Client: The target is UDP-N-acetylglucosamine 3-dehydrogenase from Paenibacillaceae.

Target sequence: MNIGILGTGFGAYHASLFHQSGVAGRIVVFGRNEEKLKKLQEELGVETSTSIEEVINDPGLDIIDICLPSALHKQFTVMALEAGKHVFCETPVCLTAEDALAMKRAETHYRKRVLVNQFIKFEPAYQYLYEAVQQKKYGRLLKVSLIRETPPLWGNLGLENITTNLMIHELDFINWLLNGAAVTSVWGTQDAKAGQALVQATFNTPQINAQVTAVSLMPSAYPFTVGYEAYFEHAKLEFYEKDDMQGGIDTALYVYGHAGRQEILLDKVNPYEHSLRHALQCFRDGKESVLSLNHALSAINTAIDLKKRLTNLVH

Starting minibinder: SREERRLYEMLRVLDYIEYDLDQEEKRLKGVDEEALKMAREAKQLTRQAQDITKELIDLVEKAEREAQ

In silico complex, binder last:
Amino acid sequence: MNIGILGTGFGAYHASLFHQSGVAGRIVVFGRNEEKLKKLQEELGVETSTSIEEVINDPGLDIIDICLPSALHKQFTVMALEAGKHVFCETPVCLTAEDALAMKRAETHYRKRVLVNQFIKFEPAYQYLYEAVQQKKYGRLLKVSLIRETPPLWGNLGLENITTNLMIHELDFINWLLNGAAVTSVWGTQDAKAGQALVQATFNTPQINAQVTAVSLMPSAYPFTVGYEAYFEHAKLEFYEKDDMQGGIDTALYVYGHAGRQEILLDKVNPYEHSLRHALQCFRDGKESVLSLNHALSAINTAIDLKKRLTNLVH
Amino acid sequence: SREERRLYEMLRVLDYIEYDLDQEEKRLKGVDEEALKMAREAKQLTRQAQDITKELIDLVEKAEREAQ
């Protein structure tokens, strides 16, 4: 399938992944900076254009891959769908409820598909947890806690931005893992001057408690950390992945069972590459996808609701 | 690599900042010339940061190929 990529920042990463994997046919990259486009063409052999309309309307392209700032996602998704293209869109899929509704209506009206790059569903440690829950490998899941913790490295991630721009990954995963769960509480605090926050949200089903903690105000020496703790009837799973602060990554998944601790060896894979490959296959065969617009809109609507609750609180 | 991925994620943040500065520049034109000048300077610094970040990505990718 032939792909038009909109954007040269994160879009260059997508272009390199499509090139390495060999799953795409023709690749065309739109950008506004001719020097960046020339460098991409030299490095990857891709076609380039400085006209976004020329790319979107190119009859030889099947898919438009949107790697633009999130405020532009709805506009160019609708344009691509109207031009008869499938859409692959980066996260967060949008930032407002109005845009969410417009994108859903456009997908239905133009009868083309939107898939959203919610890549953590392809991370080995998170896939392991999902499969353990679905198969009841350690009995029933009783509780799961997810974390995403960073020092101030990612711009303004105060209460206005943290749920849509940092926490969104875990919100998407929890909705998928639990097949929907109701928000029961949210709490947060911020350093408003620094534009950084700490947020915890609690979710429940009748049998399972889930917590998500997102932090952007960690001390500068604290490593970027993701992970989870999952409590089953017969085991506890513990996963953490941290920057080792020396150019490497510390990662481990442990199972604590009745016979003691066991480390689960994880495949070394790039979840972005697997997500892109999966999306192309779904565009080709029309099968249901965990990357569907419906999944993405469920997650972003949760993030928007949490933001409203947090910003209505007295600081 | 996870390092490469994180550098691209940082580049995405810089792209968002550039977009916001473009919108602010449009709003300030003909309204507040001192603020407009500051917005333009911030945008230039953002573009420089994008360039340096991309250079760092290239170095990381080269080092990873040589270590294979």

Consultant: Every structure and binding outcome here is a computed prediction, with nothing measured.

Client: The first mutant combines Y8F and D58H. Binder Y8, on helix 1, lies against target F10, A12 and Y13. Binder D58, on helix 2, forms a salt bridge with target K39, near the like-charged E43. How would you describe the impact on binding?

Consultant: Negative, most likely, so the starting design remains the current lead. The mutant cannot be placed reliably on the target. It gives up both a hydroxyl and a negative charge, and either could matter.

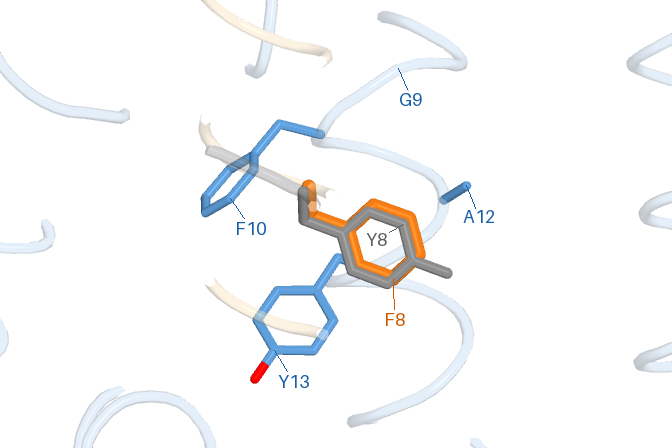
Y8F overlaid on the earlier design's pose, with the old side chain gray, the new one orange, and target G9, F10, A12 and Y13 blue. Dashes in these pictures mark polar contacts in a single prediction; the description keeps to bonds found in a majority of the models.

Client: Any binding penalty from Y8S with Y16L? Y8 covers that same patch, while binder Y16, further along helix 1, touches target P69 and hydrogen-bonds to S70.

Consultant: Yes, a predicted penalty, with no dependable pose to inspect. Serine removes an aromatic ring and leucine removes a hydrogen-bonding group, but their effects cannot be separated.

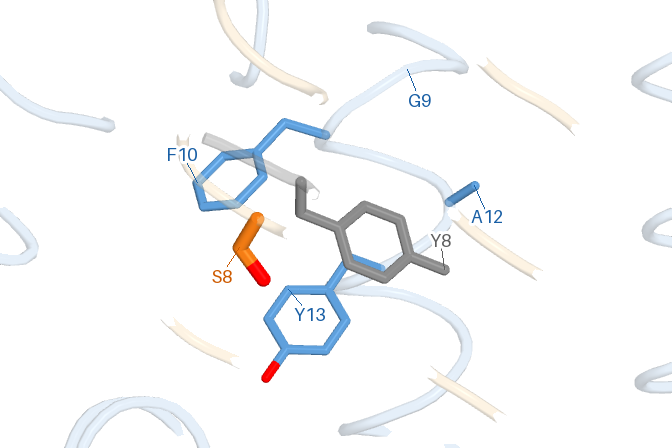
Y8S beside target G9, F10, A12 and Y13.

Client: Binder Y19, on helix 1, rests on target P69, A71 and L72. Is Y19W affinity-enhancing, affinity-reducing or affinity-neutral?

Consultant: Affinity-reducing, by prediction. Its contacts are uncertain, but tryptophan's larger double ring may fit poorly on a surface that accommodates tyrosine.

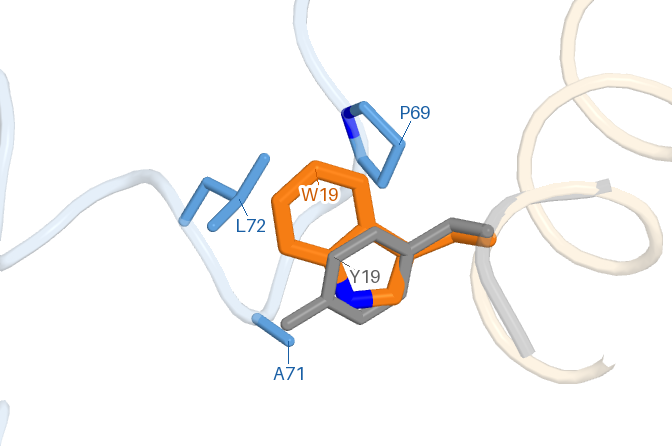
Y19W overlaid on the earlier pose, with target P69, A71 and L72.

Client: Y8F with Y19F alters the binder tyrosines facing target F10, A12 and Y13 and target P69, A71 and L72, respectively. Is this mutant worse at binding than the current lead?

Consultant: Yes, it is predicted to be worse, and no clear binding arrangement emerges. Both rings survive and only their hydroxyls go, which suggests that at least one hydroxyl is useful. The starting contacts don't show why.

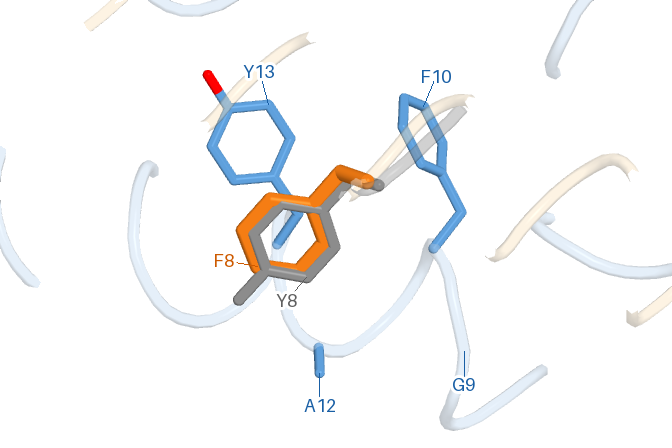
Y8F with target G9, F10, A12 and Y13.

Client: Binder R6, early in helix 1, leans on F224 in a target strand. If we introduce R6M, should we expect an improvement?

Consultant: No, expect no meaningful change. M6 keeps F224 and also reaches target W154, while binder K54 picks up target K36. A long, flexible side chain may be enough here, charged or not. The extra contacts bring no clear benefit, and the current lead keeps R6.

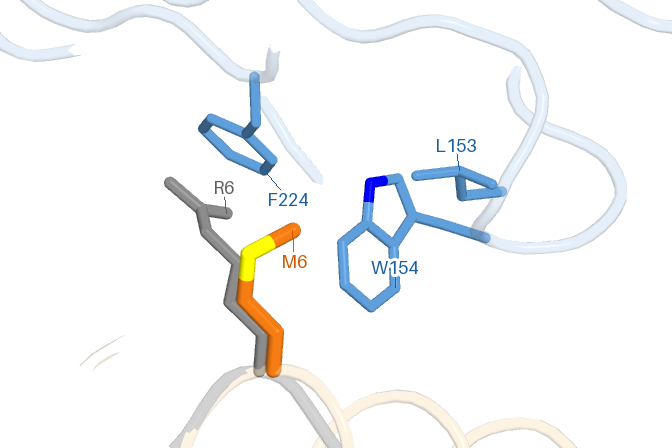
R6M among target L153, W154 and F224.

Client: On helix 1, binder E9 and M10 both touch W154 in a target loop, and E9 hydrogen-bonds to target Y272. What is the impact of E9F with M10V on binding?

Consultant: Negative, most likely, and the pose is too uncertain to read. Phenylalanine cannot make glutamate's hydrogen bond, while valine is shorter than methionine and less suited to a helix. Either could contribute.

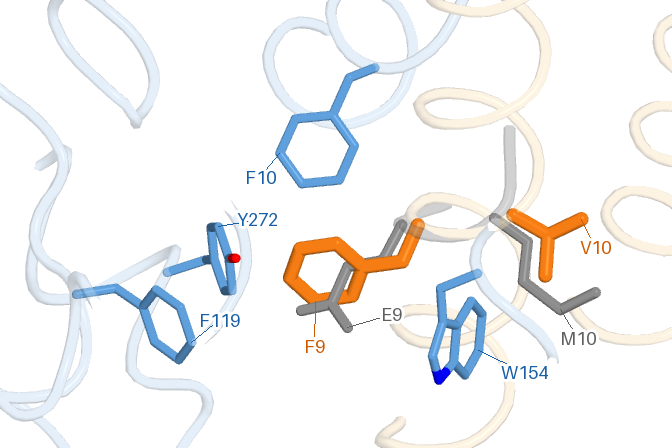
E9F and M10V with target F10, F119, W154 and Y272.

Client: Binder E4, near the start of helix 1, sits against target Y13. Any binding penalty from E4Y?

Consultant: Yes, a penalty is predicted. Two neighbouring tyrosines can stack, but there is no trustworthy pose to support that here. The position may depend on glutamate's particular length and charge.

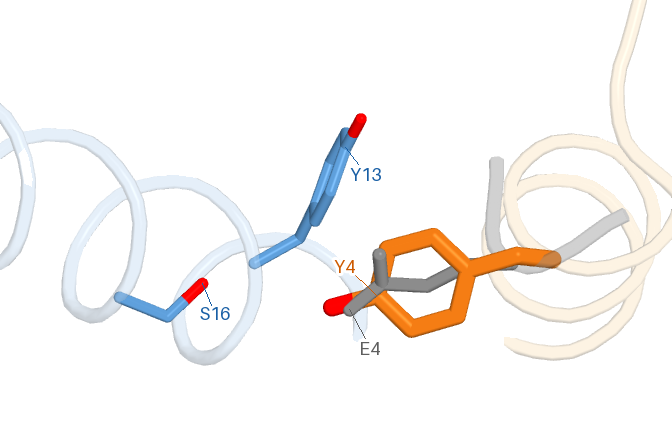
E4Y overlaid on the earlier pose, beside target Y13 and S16.

Client: Binder L11 lies against target G9, while binder D15 only grazes G9, F10 and P69. Both are in mid-helix 1. How would you categorise the effect of L11I with D15P on affinity?

Consultant: As affinity-reducing in the predictions, with the binder's placement unresolved. Proline lacks the backbone hydrogen that a helix needs, making it a plausible culprit. Isoleucine also changes the shape presented to G9, so neither mutation can take all the blame.

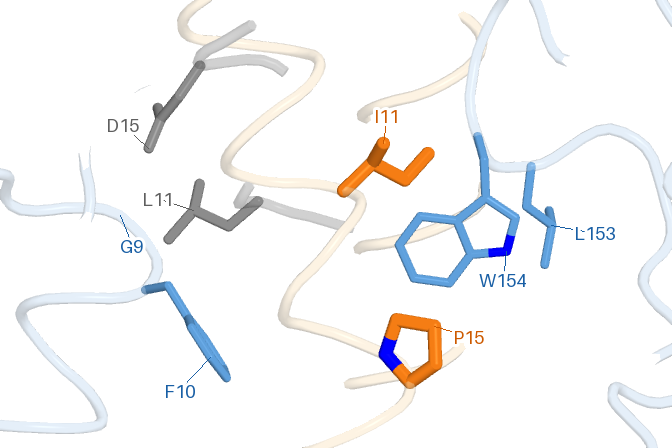
L11I and D15P with target G9, F10, L153 and W154.

Client: Y19V replaces the binder ring that spans target P69, A71 and L72. Does it bind worse than the current lead?

Consultant: Yes, it is expected to. Its contacts cannot be assigned, but valine is probably too short to cover that patch. Since tryptophan also loses, the site seems to favor a particular shape over hydrophobicity alone.

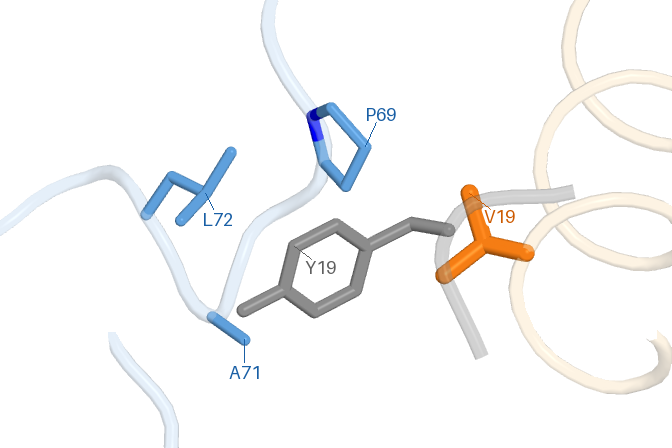
Y19V beside target P69, A71 and L72.

Client: If we introduce Y8L alone, where the binder's tyrosine meets target F10, A12 and Y13, should binding improve?

Consultant: No, expect a decline. No convincing complex emerges, but this single mutation shows that position 8 matters in its own right. Leucine may be a poor substitute for tyrosine's flat, hydroxyl-tipped ring among the target's aromatic residues.

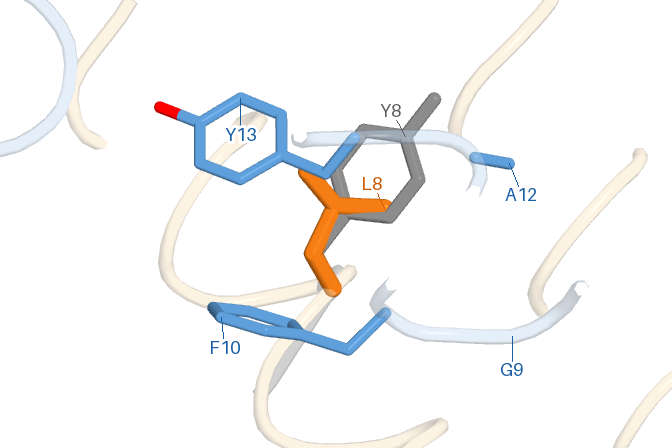
Y8L overlaid on the earlier pose, with target G9, F10, A12 and Y13.

Client: How would you describe the impact of L11S, at the binder leucine covering target G9?

Consultant: Negative, most likely, though there is no firm pose to explain it. Glycine has no side chain, so a leucine can settle close against its backbone. Small, polar serine probably leaves that surface uncovered.

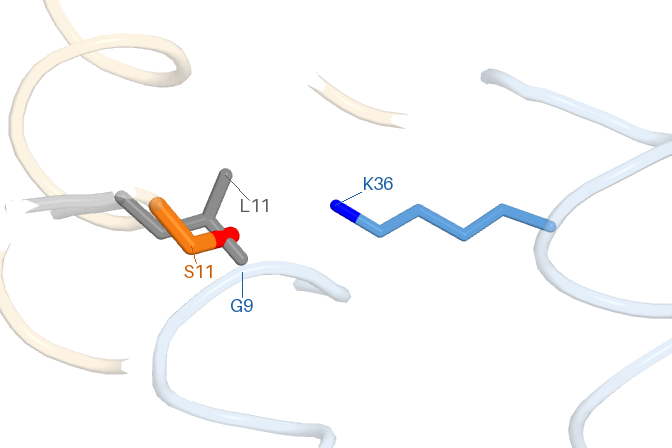
L11S with target G9 and K36.

Client: Binder D58 pairs with target K39 but also lies near the negative E43. Any binding penalty from D58R?

Consultant: Yes, a computed penalty, and the new contacts are unclear. Arginine could in principle attract E43, but it would also repel K39. My inference is that the K39 salt bridge is worth more than relief from E43.

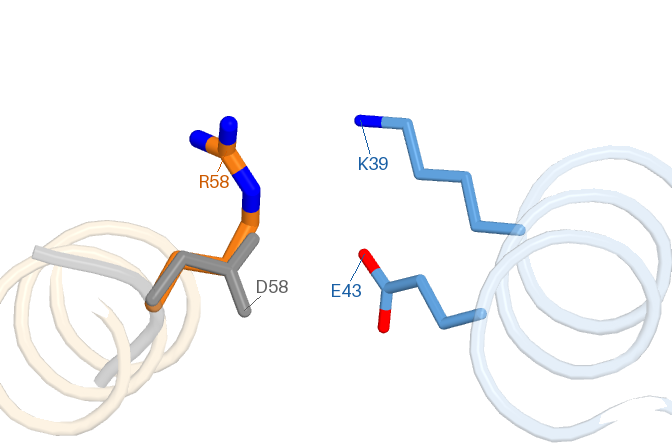
D58R with target K39 and E43.

Client: Binder E4 touches target Y13, and binder E9 touches target W154 and hydrogen-bonds to Y272. Does E4D with E9L enhance affinity, reduce it or leave it alone?

Consultant: It is predicted to reduce it, so the starting design is still the current lead. With no reliable geometry, I can only suggest causes: aspartate keeps the charge but shortens the reach, and leucine's side chain cannot hydrogen-bond.

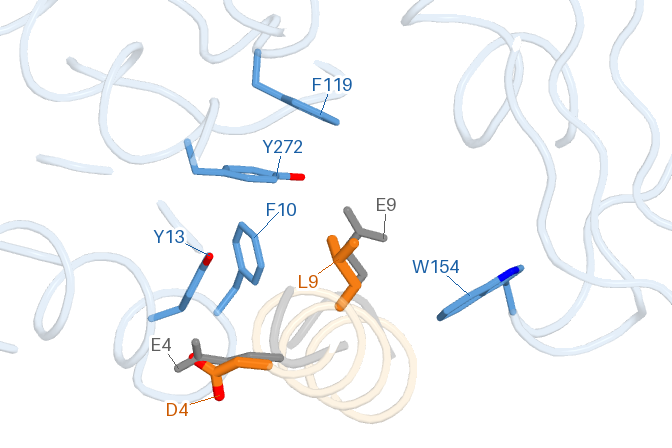
E9L and E4D with target F10, Y13, F119, W154 and Y272.

Client: Binder R12, in mid-helix 1, presses against target F10 and E90, forming a salt bridge with E90 and a hydrogen bond to the T91 backbone. Is R12K worse at binding than the current lead?

Consultant: No, it is predicted to be far better, and it becomes the current lead. K12 keeps the F10 contact, the salt bridge and the backbone bond. It no longer packs against E90, but adds a hydrogen bond to the T91 side chain. Elsewhere, binder R2 gains a salt bridge with target D243, and binder R6 reaches target M245.

Lysine's compact charged tip probably fits this loop better than arginine's broad, flat one, perhaps letting the whole helix seat better. A mutation that preserves charge can still have a large effect.

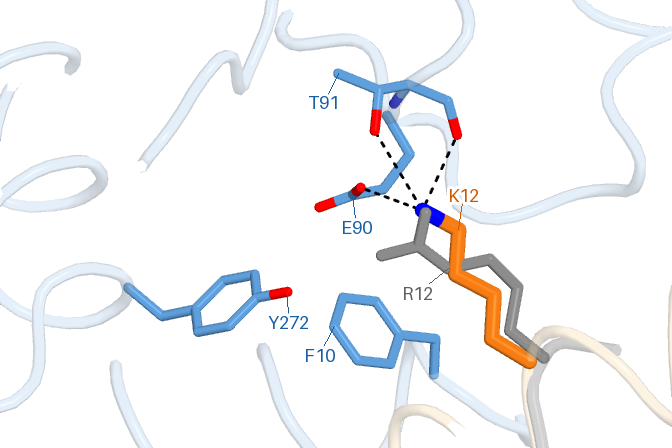
R12K among target F10, E90, T91 and Y272.

Client: With K12 in place, binder E9 touches target W154 and Y272 and hydrogen-bonds to the latter. Binder D58 still pairs with target K39, near E43. If we introduce E9Q and D58N, should we expect an improvement?

Consultant: No, expect a steep decline, with no credible bound pose. Each acid becomes a neutral amide of similar size, which suggests that charge matters at one or both positions. The current lead keeps both acids.

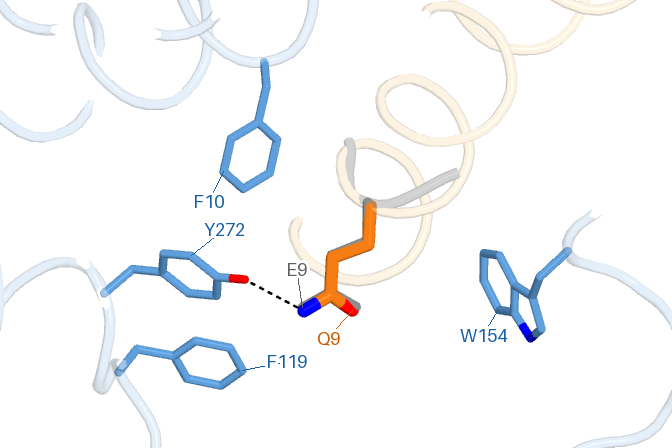
E9Q with target F10, F119, W154 and Y272.

Client: In the current lead, M10 rests on target W154, and Y16 on target P69 and S70. How would you describe the impact of M10Y with Y16E on binding?

Consultant: Positive, most likely, and both mutations join K12 in the current lead. Y10 keeps the W154 contact. E16 still touches P69 and S70, and hydrogen-bonds to both the backbone and side chain of S70. Binder K12 now packs against target E90, binder K54 meets target K36 despite their like charges, and binder E9 loses W154.

A carboxylate is well suited to accepting those hydrogen bonds, and tyrosine offers tryptophan a broad aromatic partner. Either or both could explain the gain, since neither mutation appears alone.

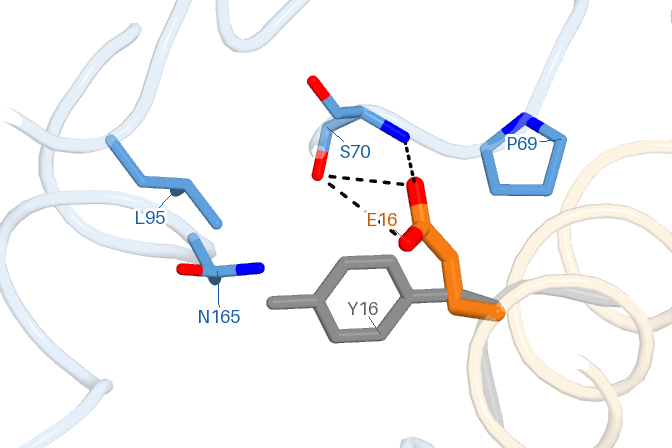
Y16E with target P69, S70, L95 and N165.

Client: Binder R5, on helix 1, forms a salt bridge with target E123 and leans on Y272. Binder Y8 still covers target F10, A12 and Y13. Any binding penalty from R5Y with Y8W?

Consultant: Yes, a predicted penalty, so the current lead stands. Y5 touches target Y13, P271 and Y272, with a hydrogen bond to E123 replacing the salt bridge. W8 keeps the same partners as Y8. Binder E4 loses target Y13, and binder R6 switches its salt bridge from target D243 to E241, coming near the positive R148. Binder K54 trades its like-charge neighbour, target K36, for K39.

Poorer charge pairing may outweigh the added packing, or tryptophan's bulk may shift the helix. This mutant cannot distinguish the two.

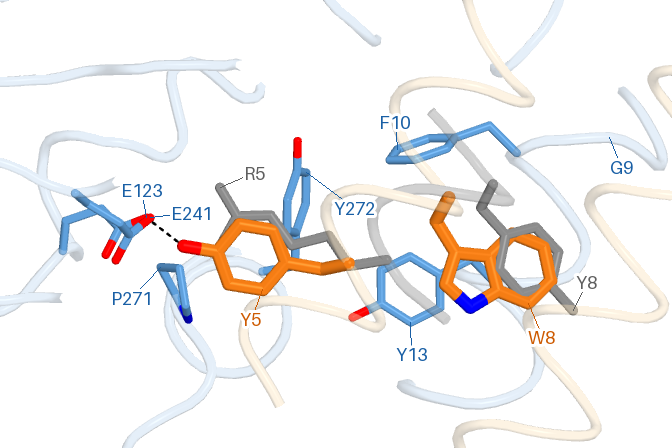
R5Y and Y8W with target G9, F10, Y13, E123, E241, P271 and Y272.

Client: Which design comes out best overall?

Consultant: The one carrying M10Y, R12K and Y16E. It is predicted to bind far better than the start, and its interface is modelled with confidence.

Its sequence is: SREERRLYEYLKVLDEIEYDLDQEEKRLKGVDEEALKMAREAKQLTRQAQDITKELIDLVEKAEREAQ

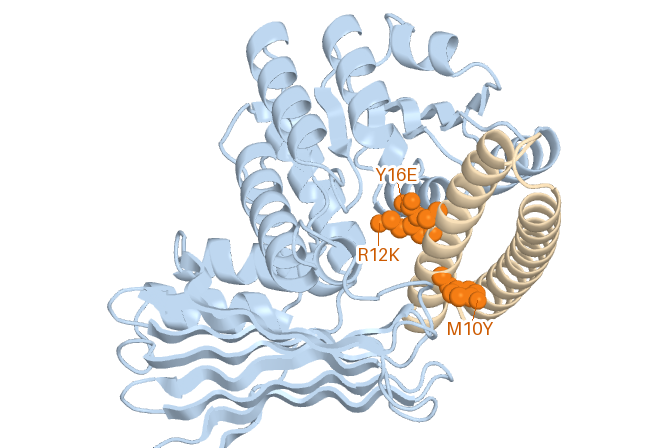
The whole final complex, with the target pale blue, the binder pale orange, and the M10Y, R12K and Y16E side chains as orange spheres.

Client: So what does this target want from a binder?

Consultant: The predictions favor an interface carried by helix 1, mixing well-placed charges with closely fitted nonpolar contacts. The clearest preference is lysine over arginine at binder position 12, facing target E90 and T91. Glutamate at 16, bonding to target S70, and tyrosine at 10, joining binder V13 against target W154, are favored as a pair.

They also favor keeping tyrosines at 8 and 19, leucine at 11 over target G9, glutamate at 4 beside target Y13, and aspartate at 58, on helix 2, opposite target K39. Binder E9 bonds to target Y272, and binder R2, R5 and R6 pair with target E241, E123 and D243, respectively. Their individual importance is less certain, and position 6 tolerates methionine in the starting design.

The predictions argue against resizing Y19, replacing Y8 with leucine, shrinking L11 to serine, putting tyrosine at 4 or reversing the charge at 58. On the evidence of paired mutations, they also discourage neutralising E9 and D58 together, adding bulkier aromatics at 5 and 8, and placing proline within helix 1.